Mutating a minibinder against a bacterial DUF3788 protein

A tryptophan on a beta strand marks the binding site of the target, a bacterial DUF3788 domain-containing protein. Around it lie further strand residues and loops rich in lysine, glycine and histidine. Structures and outcomes here are all computed: each effect on binding reflects a calculated rating of the interface rather than a measurement.

Target: MTTENPERLIDKTETPTPERIEKHVGKRNYALWRALEEEIARRYPGVFEPDWLYGGKKHGWSLRYKKNRSFCTLIPEKNRFALCIVFGVEEQAKVETIKEELQPIVREQYDAAAVYHDGKWLLLGVSNKADLKDVLALLAIKRSPKIIK

Starting binder: SIEELFEELSDAIFDEEEFKKLLSELEKEIGSSDFSPEERRRLRKKADALLQMYIEFYDDDEELSRMISRIMRILRQ

Predicted structure:
Amino acid sequence: MTTENPERLIDKTETPTPERIEKHVGKRNYALWRALEEEIARRYPGVFEPDWLYGGKKHGWSLRYKKNRSFCTLIPEKNRFALCIVFGVEEQAKVETIKEELQPIVREQYDAAAVYHDGKWLLLGVSNKADLKDVLALLAIKRSPKIIK
Amino acid sequence: SIEELFEELSDAIFDEEEFKKLLSELEKEIGSSDFSPEERRRLRKKADALLQMYIEFYDDDEELSRMISRIMRILRQ
Repeated sequence: MTTENPERLIDKTETPTPERIEKHVGKRNYALWRALEEEIARRYPGVFEPDWLYGGKKHGWSLRYKKNRSFCTLIPEKNRFALCIVFGVEEQAKVETIKEELQPIVREQYDAAAVYHDGKWLLLGVSNKADLKDVLALLAIKRSPKIIK
Repeated sequence: SIEELFEELSDAIFDEEEFKKLLSELEKEIGSSDFSPEERRRLRKKADALLQMYIEFYDDDEELSRMISRIMRILRQ
């Protein structure tokens, strides 16, 4: 395995700006980031007010979508970004019903994801439209979209 | 409630300031409450899981480590 570890944005003194995010994740990956935000807003209008969180020097800055409980968290990393989704026990059962439709690599990451007190913590990298499709399907397990197209 | 605080702590894991705040609130609530032996055992299990999350997500922060240790000590009484 190779040469680069992803680097998080860890400078606590400044909340990430769009320019900092784009520079850090890369132009192509930032387009995917924006597409994900737009799809969430389209599918869940008026539901979430995303909030930037600072998780210390190990995890750095992340963007959390939350209503009452966490929906998902977007994490800028060097030349990519990741999405964290936490699945409770009943949600895990629902994921099993769609697993065959997910890319094999996403299924493997889901199966290997750590389980804590509050659920299974999935951390997915997003680097193409197929990843985005799988992410949106997994998010629909957590909350049914209002607009289906 | 103490159950709600445990859930809020998990939800705040990526928010260092909120996590510290909630942990302080948890210690206060546990320290001012009486528990049956069964409830103490259940809460110790939850606190141990919280310790595992802390190890995964934070630098060795002495303040956070001390807070978790105090909670565990109260629950072991």

The binder has 77 residues and meets the target mainly through helices 1 and 3, the start of helix 2, and adjoining loops. Each variant is compared with the baseline, the best design up to that point.

Y58E comes out behind in the prediction. The binder's Tyr58, in the loop after helix 3, only grazes target Gly55 and Lys58, yet with glutamate there the complex cannot be placed with confidence. Another negative charge in this already acidic stretch of the binder may be unfavorable.

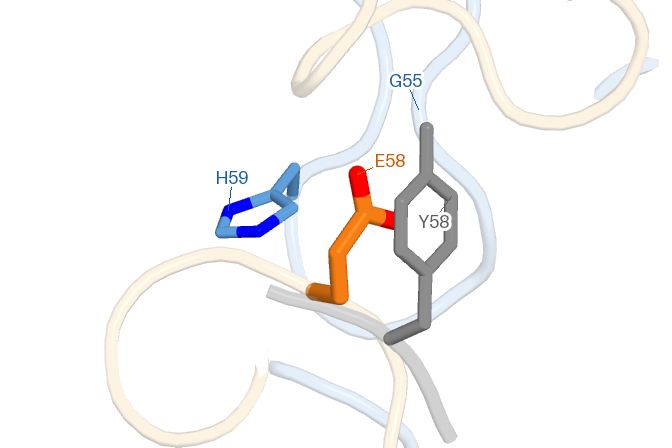
Y58E near target Gly55 and His59, with the old side chain gray, the new one orange and target residues blue. Only one of the repeated predictions is pictured each time, with dashes for its possible hydrogen bonds; the text goes by what most predictions agree on, which may be fewer bonds.

A49S is predicted to strengthen binding greatly. Ala49, in binder helix 3, has no lasting contact with the target. Serine rests against target His117 and hydrogen-bonds to both its side chain and its backbone. A small hydroxyl seems well suited to reaching these polar groups without crowding the loop. This variant becomes the baseline.

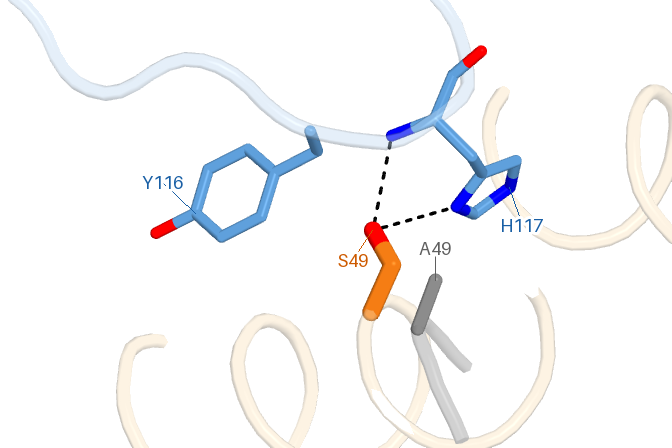
A49S with target Tyr116 and His117.

A12G leaves predicted affinity about level. Ala12 in binder helix 1 makes no steady contact, while glycine brushes target Ser70, Val86 and Trp121. Nearby contacts reshuffle: binder Phe6 and Ser10 settle against target His117, but Ile13 leaves target Trp121 and Asp11 loses its backbone hydrogen bond to target Arg64. Gains and losses apparently cancel, and Ala12 stays.

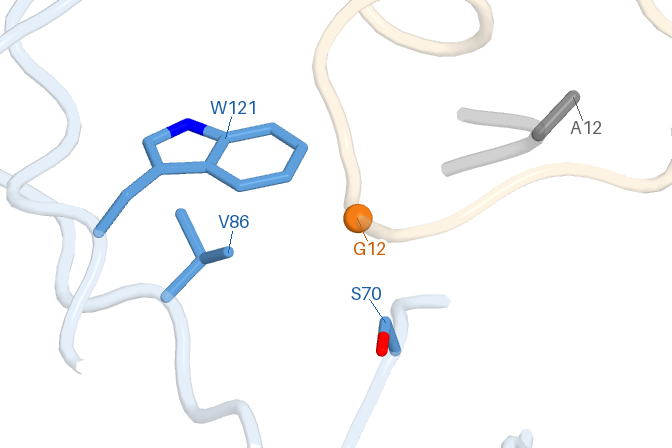
A12G with target Ser70, Val86 and Trp121, the old binder laid onto the new pose.

With D60P, the modelled interaction gets weaker. Neither residue holds a contact from this binder loop position, and binder Phe14 even gains packing on target Ile75. The contacts do not explain the decline, though proline may restrict the loop's shape.

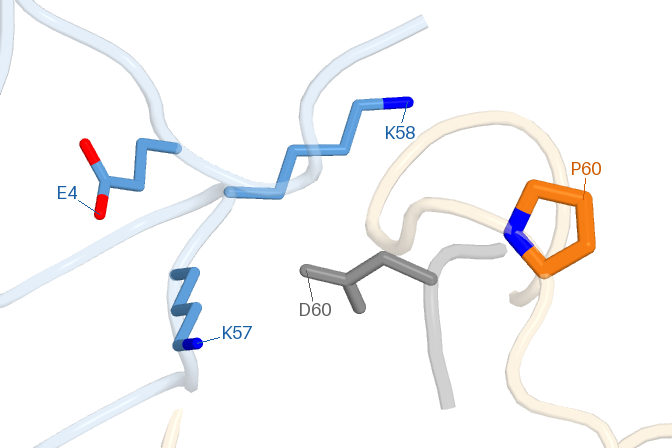
D60P near target Glu4, Lys57 and Lys58.

F14L is a poorer predicted binder. Phe14, in the loop after binder helix 1, lies against target His59, Thr73, Cys84 and Trp121, and its backbone hydrogen-bonds to that of target Gly55. Leucine keeps that bond but packs only on Thr73. It is hydrophobic, but probably too small to span the pocket as the ring does.

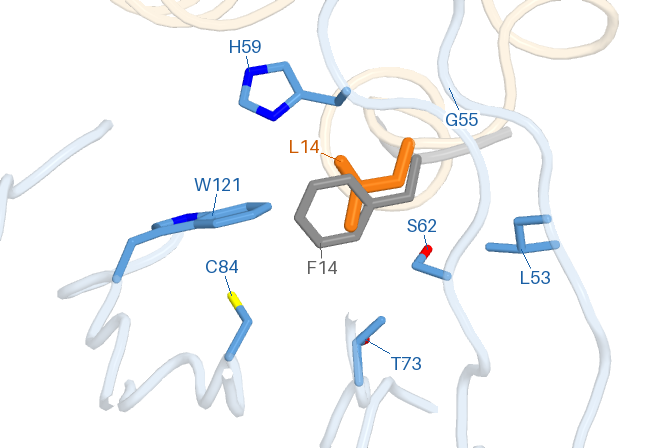
F14L among target His59, Thr73, Cys84 and Trp121.

F57R sends predicted affinity sharply down. Phe57, at the end of binder helix 3, packs on target His59 and Trp121; with arginine, the model finds no reliable arrangement. A flexible, charged side chain is likely a poor substitute for a ring on this aromatic surface, especially near the target's lysines.

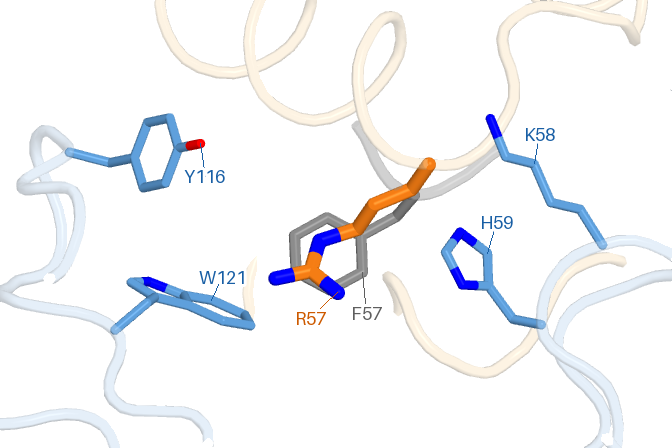
F57R with target Lys58, His59, Tyr116 and Trp121.

F14S falls far behind in the prediction. The baseline's phenylalanine fills the space between target His59, Thr73, Cys84 and Trp121, whereas the serine variant has no dependable pose. Serine does worse than leucine, which suggests that the cost grows as nonpolar bulk is removed.

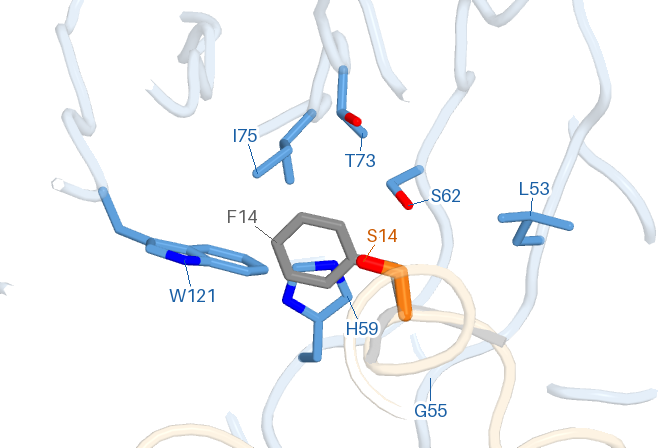
F14S with target Gly55, His59, Thr73 and Trp121.

For I13S, the modelled interaction is much weaker. Binder Ile13, in the loop beside Phe14, packs on target Trp121. Serine still touches it, and binder Glu56 gains a backbone hydrogen bond to target His59, so lost partners cannot account for the drop. Presumably a small polar group covers the indole ring far less well than a branched hydrocarbon.

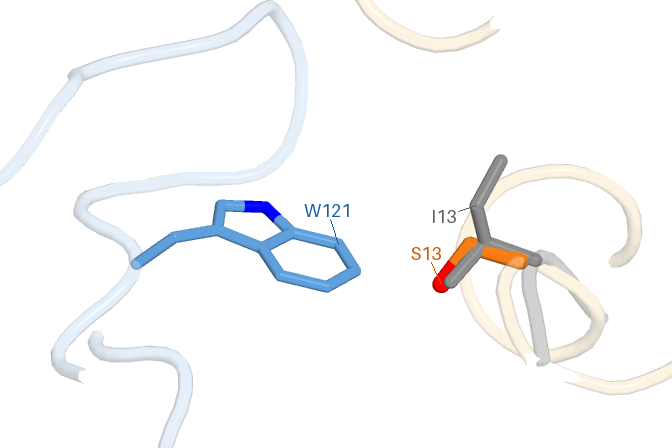
I13S beside target Trp121.

L50P makes little difference to predicted binding. Leu50 in binder helix 3 just reaches target His117, and proline packs more fully on it, while binder Asp59 gains a salt bridge to target Lys58. However, binder Ser49 loses its hydrogen bond to the His117 side chain, and Phe14 comes away from target His59. The exchange looks even, and the baseline keeps Leu50.

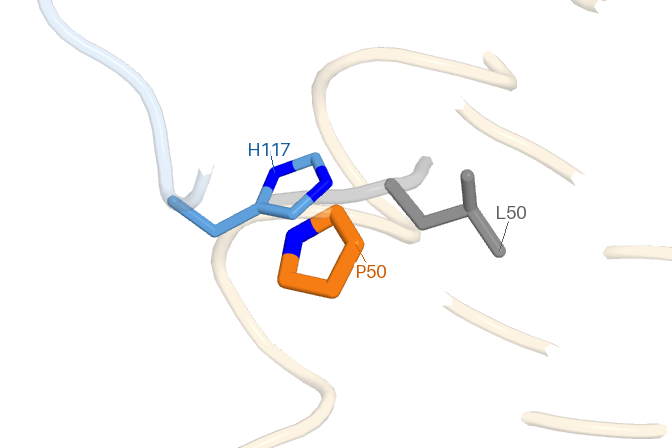
L50P beside target His117.

Predicted affinity falls with S10E. Ser10 in binder helix 1 hydrogen-bonds to target His117 and packs on Asp118. Glutamate gives up both to lie against target Trp121, and binder Ser49's bond to the His117 side chain also goes. A longer, negative side chain probably fits badly next to an aspartate.

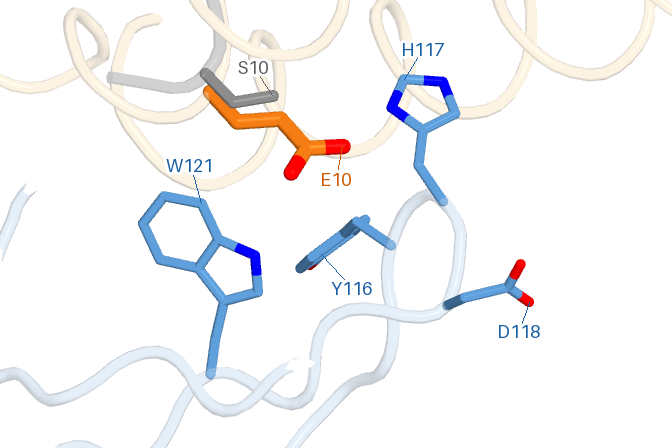
S10E with target His117, Asp118 and Trp121.

S49E is predicted to weaken binding severely. Glutamate still packs on target His117 but makes neither of serine's hydrogen bonds, and a new salt bridge from binder Asp59 to target Lys58 does not make up for it. Together with alanine, this suggests that position 49 needs a short hydrogen-bond donor, rather than just any small or polar residue.

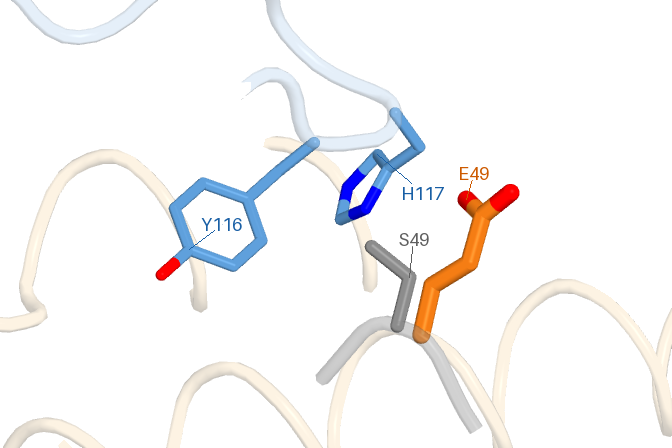
S49E with target Tyr116 and His117.

E56R comes out ahead in the prediction. Glu56 in binder helix 3 bonds to target Lys58 through its backbone. Arginine preserves this and adds a hydrogen bond to target Tyr116, a plausible source of the gain given its long reach and donor groups. The baseline now carries A49S and E56R.

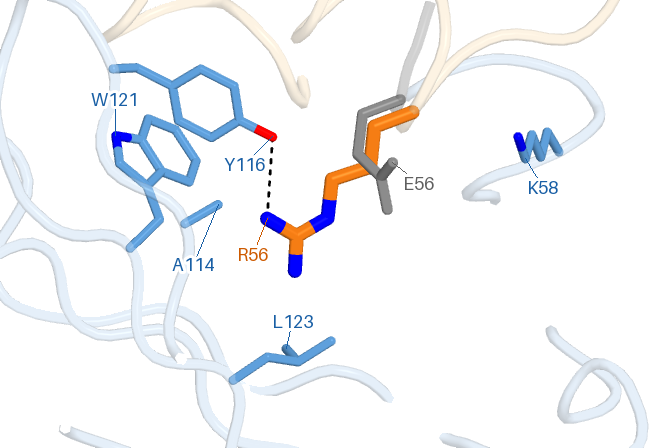
E56R with target Lys58, Tyr116 and Trp121.

M53A is a far poorer predicted binder. Met53 in binder helix 3 lies across target Tyr116 and Trp121, while alanine only skims Tyr116. Binder Phe6 also loses its backbone hydrogen bond to target His117, and Asp11 its salt bridge to target Lys66. Methionine's long, pliable side chain appears to fill a gap between the rings that a methyl cannot.

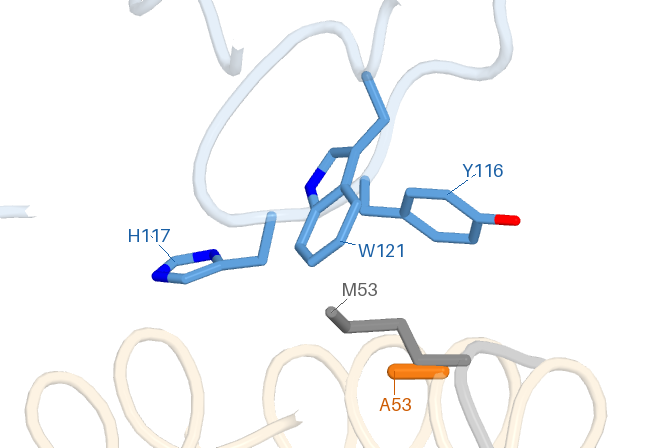
M53A with target Tyr116, His117 and Trp121.

Predicted affinity rises with Y58M. Tyrosine grazes target Gly55 and Lys58, and methionine only Lys58, so the benefit seems indirect. Binder Asp59 now packs on target Gly56 and hydrogen-bonds to the backbone of Lys57, and binder Leu50 meets target His117, although Glu16 leaves target Gly56. A flexible, uncharged residue may let the loop settle in a way that tyrosine and glutamate do not. Y58M joins the baseline.

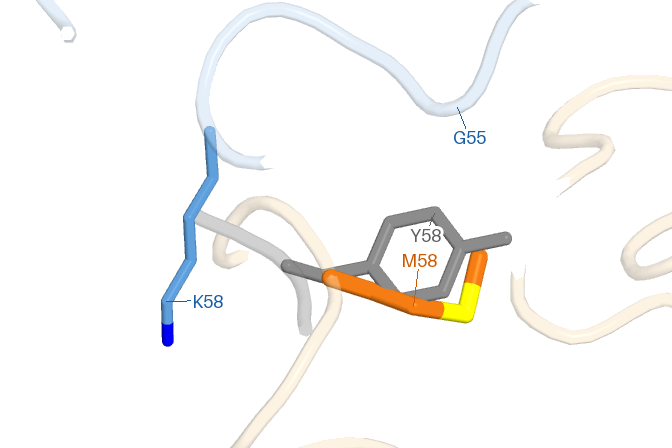
Y58M near target Gly55 and Lys58.

M53A, repeated on this new baseline, again lands far behind in the prediction. Alanine packs on target Tyr116, as binder Phe57 now does too, but the contact from position 53 to target Trp121 is gone. Binder Phe6, Ser49 and Leu50 each lose a contact with target His117, suggesting that Met53 also steadies the fit against that loop.

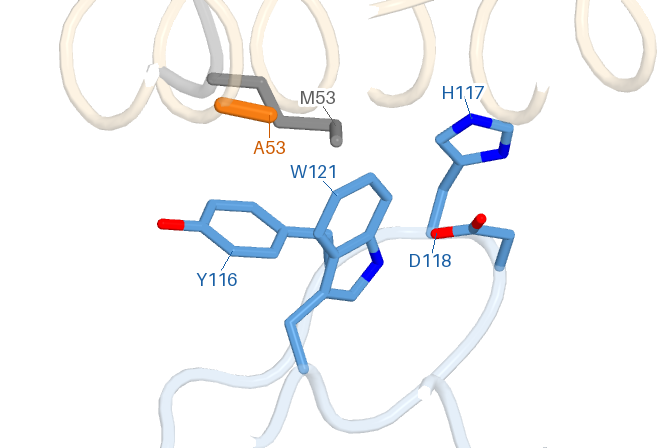
M53A with target Tyr116, His117, Asp118 and Trp121.

With R73A, the modelled interaction is essentially unchanged. Neither arginine nor alanine engages the target from this position in binder helix 4, which fits the neutral result. Arg73 is retained.

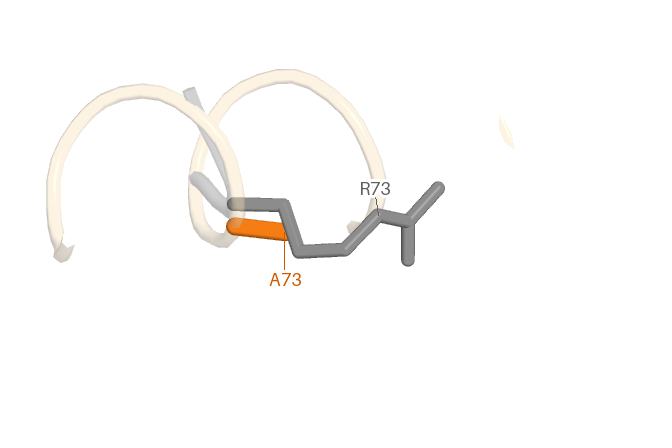
R73A, with no target residue close enough to be drawn.

F14Y is predicted to weaken binding. Tyrosine keeps phenylalanine's backbone bond to target Gly55 and its packing on His59, Thr73, Cys84 and Trp121, and also reaches Ile75. More contact is evidently not enough: the hydroxyl may be buried without a hydrogen-bond partner, or crowd the pocket.

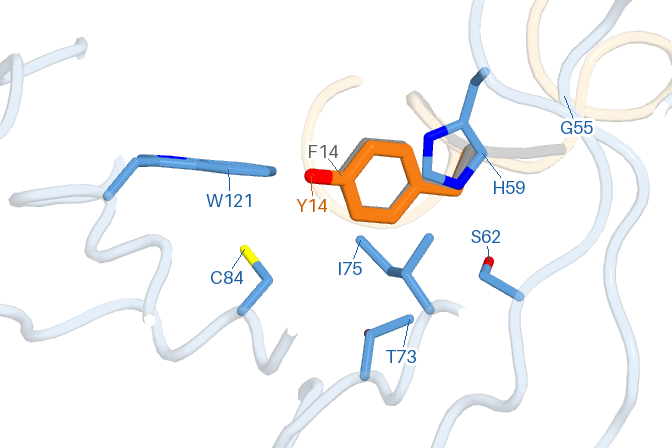
F14Y among target His59, Thr73, Ile75, Cys84 and Trp121.

The best design combines A49S, E56R and Y58M. It is a far better predicted binder than the start, and its interface is modelled with confidence.

Final binder: SIEELFEELSDAIFDEEEFKKLLSELEKEIGSSDFSPEERRRLRKKADSLLQMYIRFMDDDEELSRMISRIMRILRQ

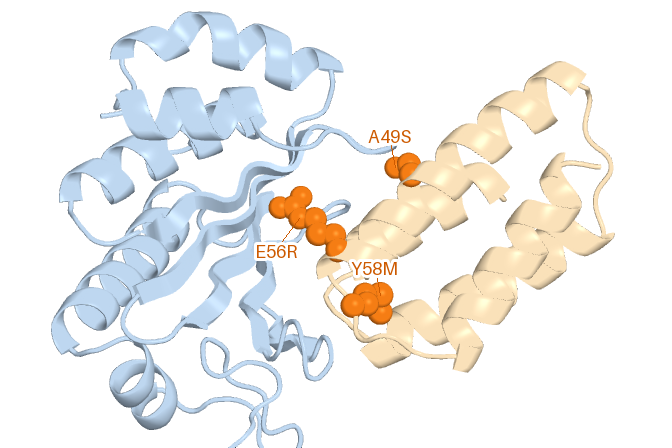
The final complex, with the target pale blue, the binder pale orange and side chains that differ from the start as orange spheres.

Against this target, the predictions favor nonpolar cover for Trp121, supplied by binder Ile13, Phe14, Met53 and Phe57. Position 14 does best with a plain aromatic ring, ahead of leucine, tyrosine and especially serine. Position 53 calls for enough length to reach both Tyr116 and Trp121 of the target.

Around that core, they favor well-placed hydrogen bonds: a small serine at binder position 49 for target His117, another at 10 beside target Asp118, and arginine at 56 for target Tyr116. Methionine is the preferred residue of those tried at 58, where the following loop bonds to the backbone of target Lys57 and Lys58. The final model also has backbone bonds from binder Phe14 and Glu16 to target Gly55 and Tyr54, and salt bridges from binder Glu7 and Glu17 to target Arg69 and Lys12, though their value is not tested separately.

The predictions argue against shrinking the core side chains or making them polar, against proline at binder position 60, and against glutamate at 10, 49 or 58, despite the many positive charges at the target's site.